# Interface substitutions in a minibinder for an NmrA family transcriptional regulator

The target is an NmrA family transcriptional regulator from the Terrabacteria group.

Target sequence: MENAVAGQEAVISALGPTRPPIPGMMETAARNIVAAMQKADIRRLISTTGAGVRDPQDQPKLIDHLMKGLLTLLAGEVLRDSAANVEILRASDLDWTIVRYPRLLDAPHTGKYRVGYIGKDSGSQLSRADGADFVLKELVQGKYIHQMPVVSY

Starting binder: DDPEADALDRFLFGDDEDDDDDEYRYSDSSIKLALIKRDDDGVEITFYRFDPNTGEYSIETKDFD

Folding the sequences together gives this model.
Amino acid sequence: MENAVAGQEAVISALGPTRPPIPGMMETAARNIVAAMQKADIRRLISTTGAGVRDPQDQPKLIDHLMKGLLTLLAGEVLRDSAANVEILRASDLDWTIVRYPRLLDAPHTGKYRVGYIGKDSGSQLSRADGADFVLKELVQGKYIHQMPVVSY
Amino acid sequence: DDPEADALDRFLFGDDEDDDDDEYRYSDSSIKLALIKRDDDGVEITFYRFDPNTGEYSIETKDFD
Repeated sequence: MENAVAGQEAVISALGPTRPPIPGMMETAARNIVAAMQKADIRRLISTTGAGVRDPQDQPKLIDHLMKGLLTLLAGEVLRDSAANVEILRASDLDWTIVRYPRLLDAPHTGKYRVGYIGKDSGSQLSRADGADFVLKELVQGKYIHQMPVVSY
Repeated sequence: DDPEADALDRFLFGDDEDDDDDEYRYSDSSIKLALIKRDDDGVEITFYRFDPNTGEYSIETKDFD
């Protein structure tokens, strides 16, 4: 990989729910991650979350509202904890990007996916390999600092 | 391809296919961090895992040229 910037540091964070869910675990983790990064003077953060957490640029259609309603019914506490995590990261002074993934598949890397928002250039699936591909490209490119794109097919 | 991407894929998304011993993989997705340091000599990635249900943690560092 040519053109790696000397001395560059970044944190990649992937938080998932515990079973059983621990109330506020994701929110607490976000607070601790921000504090640790500030203490170490590391500014670049890429965090991943599910597409159920909304962004003001989303243009949800009727189906997206219905799916969020179902998700809230079935996993509302996890969804609320994820949203609180996101709000803590967004309020920080870090150079954050919050990547939202739909359902992740065990399928090969393609390099062909969309970057958009709910209801605009987004779909319902992505492979795990393509998810990692996006993160590595964003570490180099920095195109989505302070944004919450959905990455999908 | 890129061995850095392969390592990150396995770490972030964890599952090496249909391993029957992974009945508890929802605990594997609780807290995962990767600290990436890049310099002229290569890339160093430190992977941290913490399972708040068991209190178990692990730290692994890999170097890439």

The effect of each sequence change is inferred from structure prediction, so structures and outcomes alike are computed, not measured.

## The binder strand and neighboring contacts

The first variant combines K32->A and P52->R. In the starting binder, the initial reference, strand residue K32 makes a backbone hydrogen bond with target A14, and loop residue P52 rests on target T18, I22 and M25. The pair appears to impair predicted binding. The model cannot place this binder reliably, though a long, charged arginine may fit poorly on proline's largely nonpolar patch.

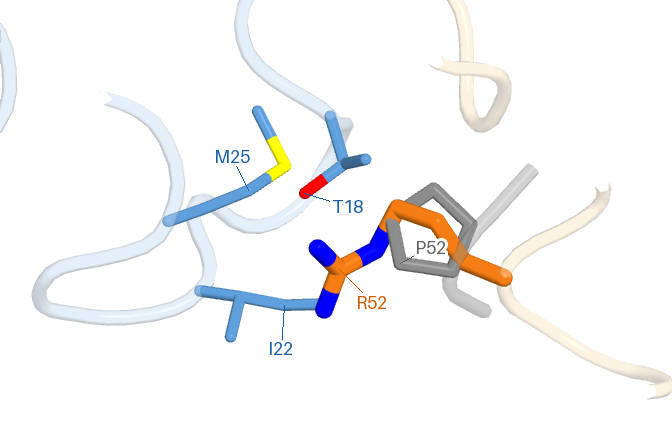
P52->R near target T18, I22 and M25, with the old side chain gray, the new one orange and target residues blue. In every panel, a dashed line is a polar contact in that particular model; the discussion ignores those that don't recur across predictions.

Next come E4->L, I36->V and N53->Q. Helix residue E4 grazes target L136, strand residue I36 bonds to the target A10 backbone and contacts I12 and L139, and loop residue N53 meets target T18. Together they yield a much tighter predicted binder, which becomes the reference. L4 packs against L136, V36 preserves isoleucine's contacts, and Q53 adds a hydrogen bond to the target R19 backbone. Leucine plausibly suits L136 better than a charged glutamate, but no substitution is isolated.

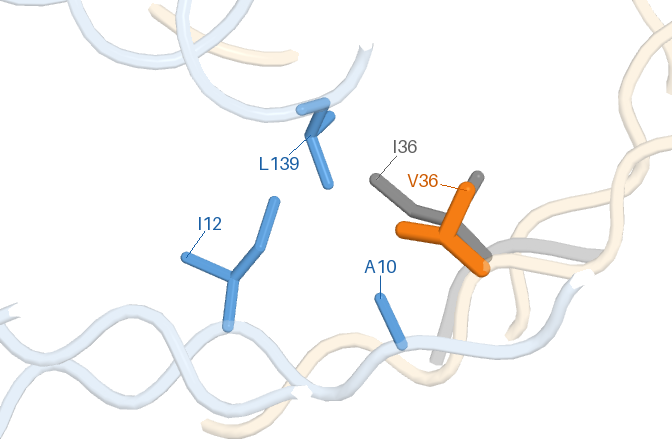
I36->V near target A10, I12 and L139.

F13->V and K37->N replace a helix residue lying against target Y101, L104, R128, G131 and A132 and a strand residue touching target E9. The predicted effect on binding is strongly unfavorable. No dependable pose emerges. Valine probably cannot cover the ring's broad site, and asparagine removes a positive charge beside E9.

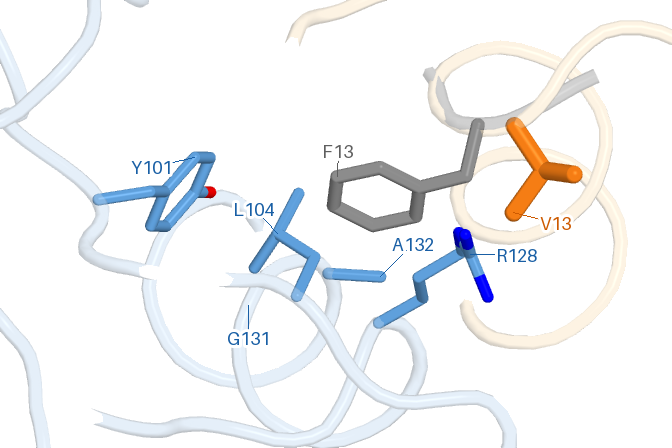
F13->V near target Y101, L104, R128, G131 and A132.

L8->I alters a helix contact with target L136, while V36->A shortens the side chain on target I12 and L139. The pair greatly weakens predicted binding. I8 adds target A132 and V135, but A36 loses I12, and the binder loop releases target T18 and R19. Alanine may be too small to fill its site.

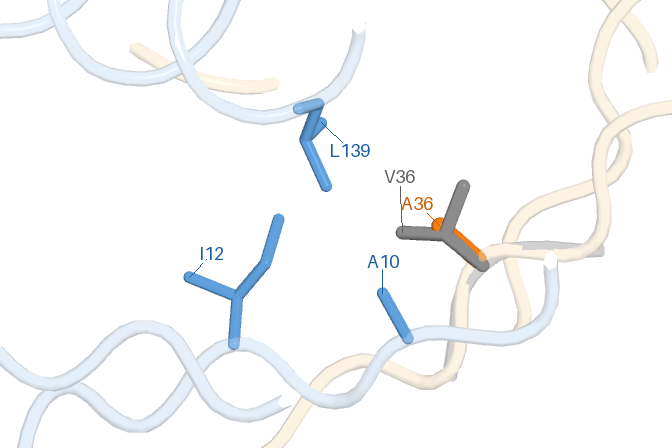
V36->A near target A10, I12 and L139.

Another variant carries A5->G, K37->I and Q53->N. Helix residue A5 brushes target A132 and L136, K37 contacts target E9, and Q53 engages target T18 and R19. Modeled binding is severely impaired. N53 keeps glutamine's contacts, including the hydrogen bond, while I37 only skims target Q8 and E9. The lost lysine contact or glycine's tendency to destabilize helices could be responsible.

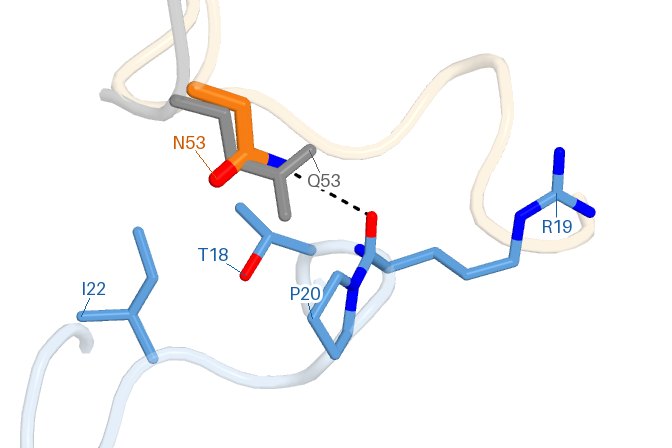
Q53->N near target T18, R19, P20 and I22.

K37->Y and R38->Q change the end of the strand, where K37 meets target E9 and R38 hydrogen-bonds to target Q8 and the L139 backbone. The result is a far looser predicted binder. Its position on the target is uncertain. Both positive charges disappear, and the shorter glutamine may not reproduce arginine's bonds.

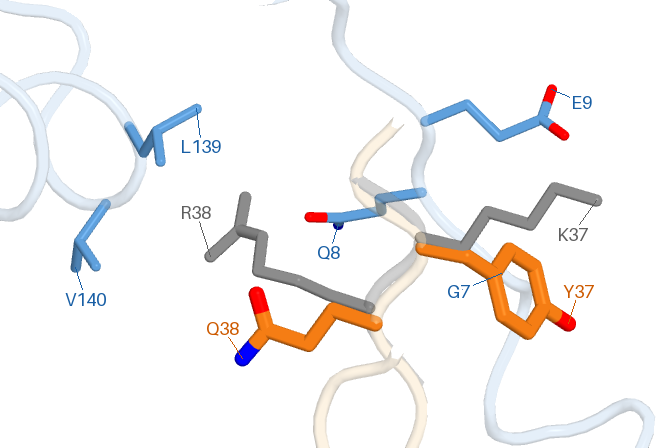
R38->Q and K37->Y near target Q8, E9, L139 and V140.

## The binder helix and the nonpolar target surface

L4->V, L12->F and L33->T replace leucines that contact, respectively, target L136, target A132 and V135, and target S13 and I33. The prediction is strongly unfavorable. V4 retains L136, but F12 moves to target I12 and A14, T33 makes only glancing contacts, and binder L8 and F13 lose packing. The ring may displace the helix, while threonine offers the strand less nonpolar surface.

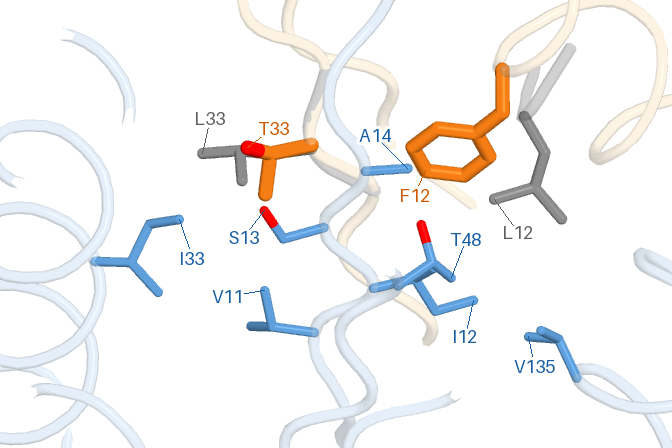
L12->F and L33->T near target I12, S13, A14, I33 and V135.

L8->F and D9->L modify helix residues touching target L136 and R128, respectively. They weaken predicted binding. F8 reaches additional target residues I12 and L139, and L9 adds target A129 and A132. The wider contacts do not explain the decline, although the ring may crowd the interface.

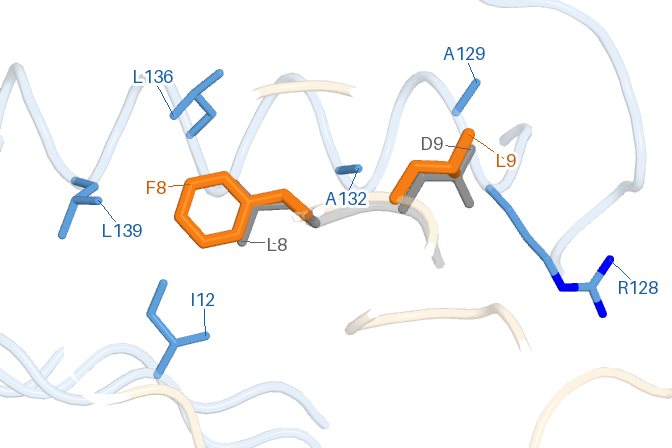
L8->F and D9->L near target I12, R128, A129, A132, L136 and L139.

A5->L and D9->M act where A5 lightly touches target A132 and L136 and D9 meets target R128. The pair appears to enhance predicted binding and is adopted into the reference. L5 covers target H109, A132, D133 and L136, M9 covers R128, A129 and A132, and binder L8 gains target A132 and V135. Fuller nonpolar packing is a likely reason, though L9 reached the same residues as M9 without an overall gain.

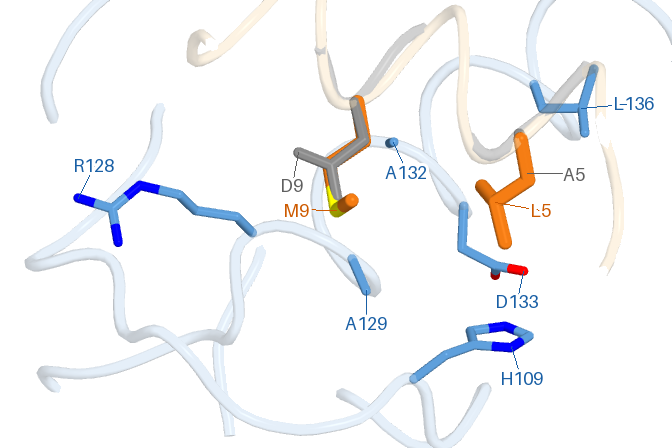
A5->L and D9->M near target H109, R128, A129, A132, D133 and L136.

F13->P replaces the ring on target Y101, L104, R128 and G131, and E23->P changes a loop residue without a stable target contact. This yields a much looser predicted binder. The pose shifts, P13 retains only L104, and binder L8 and L12 leave target V135. A new salt bridge from binder D15 to target R103 does not compensate. Proline probably both underfills the site and disturbs the helix.

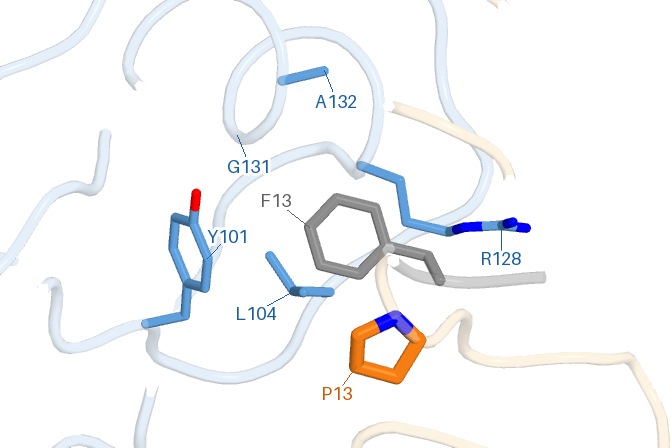
F13->P near target Y101, L104, R128, G131 and A132.

L8->N, at a residue contacting target A132, V135 and L136, is paired with E23->V, which lies off the interface. The computed effect is strongly unfavorable. The model finds no convincing arrangement, plausibly because a polar amide lacks hydrogen-bond partners among these nonpolar side chains.

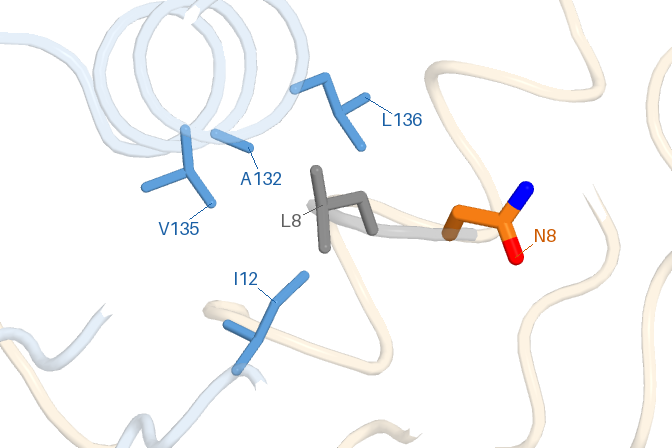
L8->N near target I12, A132, V135 and L136.

L5->F, D22->L and L35->I follow. L5 covers target H109, A132, D133 and L136, loop residue D22 has no lasting partner, and strand residue L35 grazes target A10, V11 and I42. Predicted binding weakens sharply. F5 keeps leucine's partners and adds target A129, while the other two positions show no contact changes, leaving the decline unexplained.

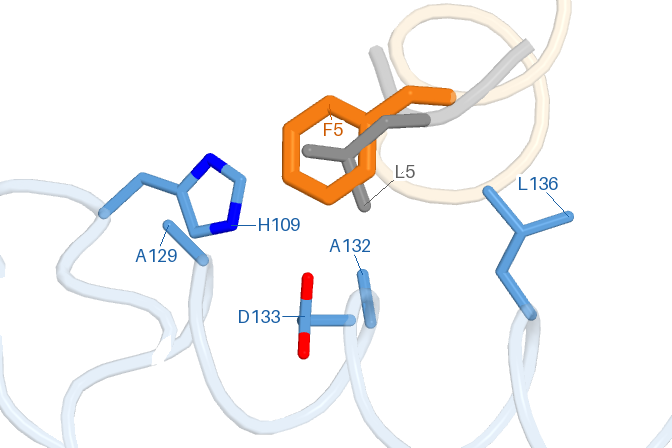
L5->F near target H109, A129, A132, D133 and L136.

## The binder loops and adjoining residues

D2->E changes a residue just touching target L136, and I31->F enlarges a strand residue on target L15, M25 and A29. Modeled binding is greatly impaired. E2 brushes target H109 and F31 keeps isoleucine's partners, but binder S30 loses its backbone bond to target G16 and P52 leaves M25. The ring may push its neighbors away.

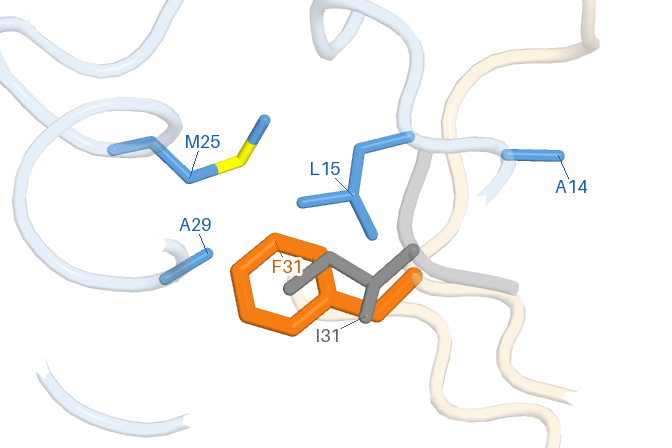
I31->F near target A14, L15, M25 and A29.

L12->K, D22->G and S30->E are combined. L12 contacts target A132 and V135, D22 has no persistent contact, and S30 bonds to the target G16 backbone and touches T18 and M25. The variant is predicted to bind far more loosely. K12 turns to target A14 and T48, hydrogen-bonding to the latter, E30 loses the backbone bond, and binder Q53 releases target T18 and R19. Long, charged side chains seem ill suited to these close-fitting positions.

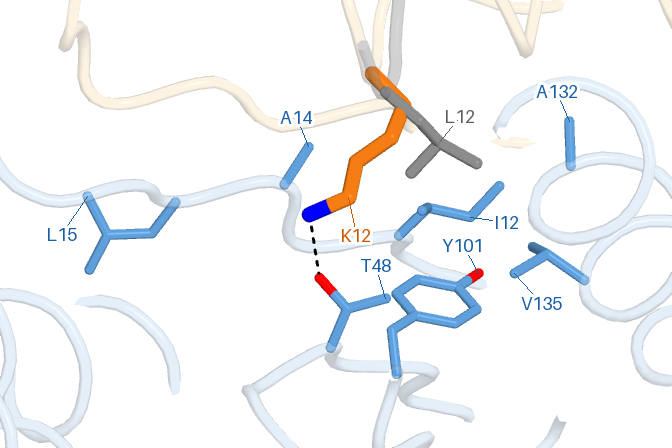
L12->K near target A14, T48, A132 and V135.

D2->L and D22->K replace loop aspartates, of which only D2 touches the target, lightly at L136. The prediction is unfavorable. Neither new residue holds a target contact, and so small a contact change offers little explanation.

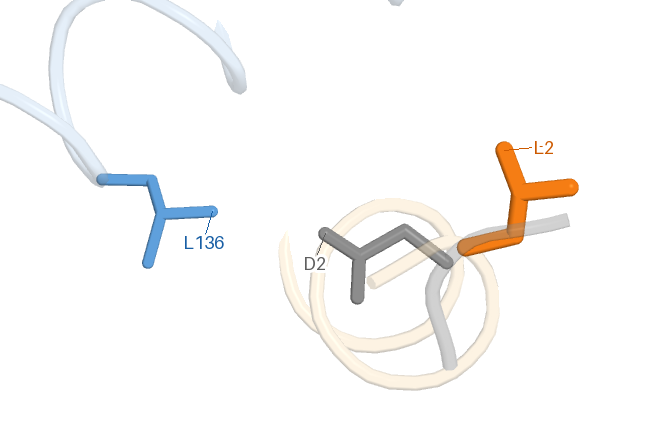
D2->L near target L136.

D15->Y and D65->N also replace loop aspartates, neither in sustained contact with the target. They strengthen predicted binding and enter the reference. The new residues also lack steady contacts, so the interface does not explain the gain. Reduced negative charge alone is insufficient as a reason, since the preceding variant also removes two aspartates.

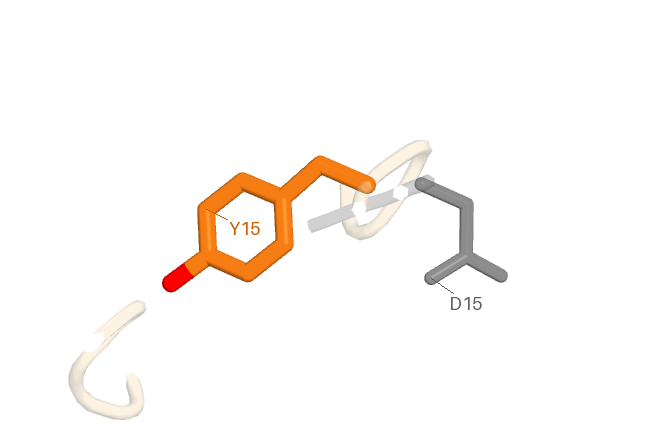
D15->Y, with no target residue close enough to be drawn.

L35->R and P52->V replace a residue skimming target A10, V11 and I42 and the proline on target T18, I22 and M25. The pair appears to impair predicted binding. R35 forms a salt bridge with target E9 and packs against I42, but V52 and Q53 lose T18, and S30 loses its backbone bond to target G16. Proline's rigidity may help hold this loop in place.

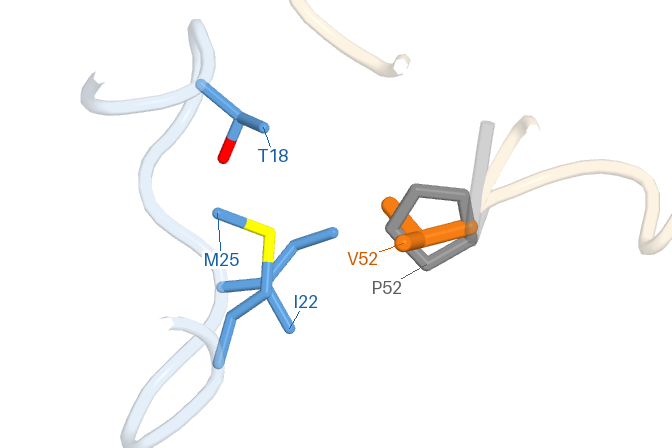
P52->V near target T18, I22 and M25.

## What the target favors

The best design carries E4->L, A5->L, D9->M, D15->Y, I36->V, N53->Q and D65->N. Its interface is modeled with confidence, and its predicted binding is far stronger than that of the starting binder.

Final binder: DDPLLDALMRFLFGYDEDDDDDEYRYSDSSIKLALVKRDDDGVEITFYRFDPQTGEYSIETKDFN

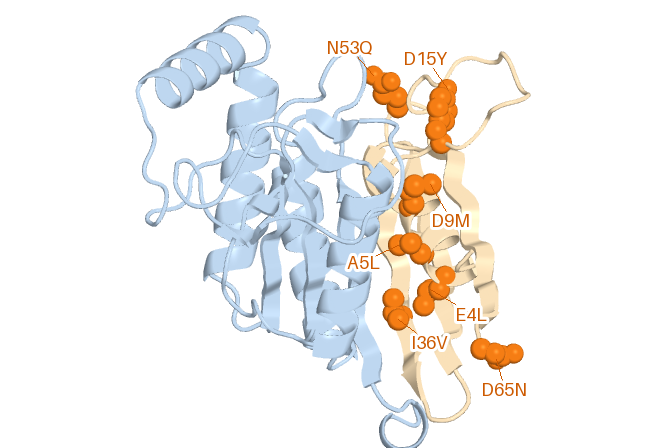
The final complex, with the target pale blue, the binder pale orange and side chains that differ from the start as orange spheres.

Because every variant combines substitutions, individual preferences remain inferences. On the binder helix, the predictions favor leucines at 4, 5, 8 and 12 and methionine at 9, covering the target surface around A132, V135 and L136. Position 13 appears to need a large ring against target Y101, L104, R128 and G131.

Along the strand, they favor backbone hydrogen bonds from binder positions 30, 32, 34, 36 and 38 to target G16, A14, I12, A10 and Q8. Small S30 and aliphatic I31, L33 and V36 support this pairing, with basic K37 and R38 beside target E9 and Q8. In the loop, rigid P52 covers target T18, I22 and M25, and an amide at 53 reaches the R19 backbone.

The predictions disfavor phenylalanine at binder positions 5, 8, 12 and 31, polar side chains at 8, 12 and 33, and small replacements at 13 or alanine at 36. An added contact or salt bridge is not enough when existing packing or strand pairing is lost.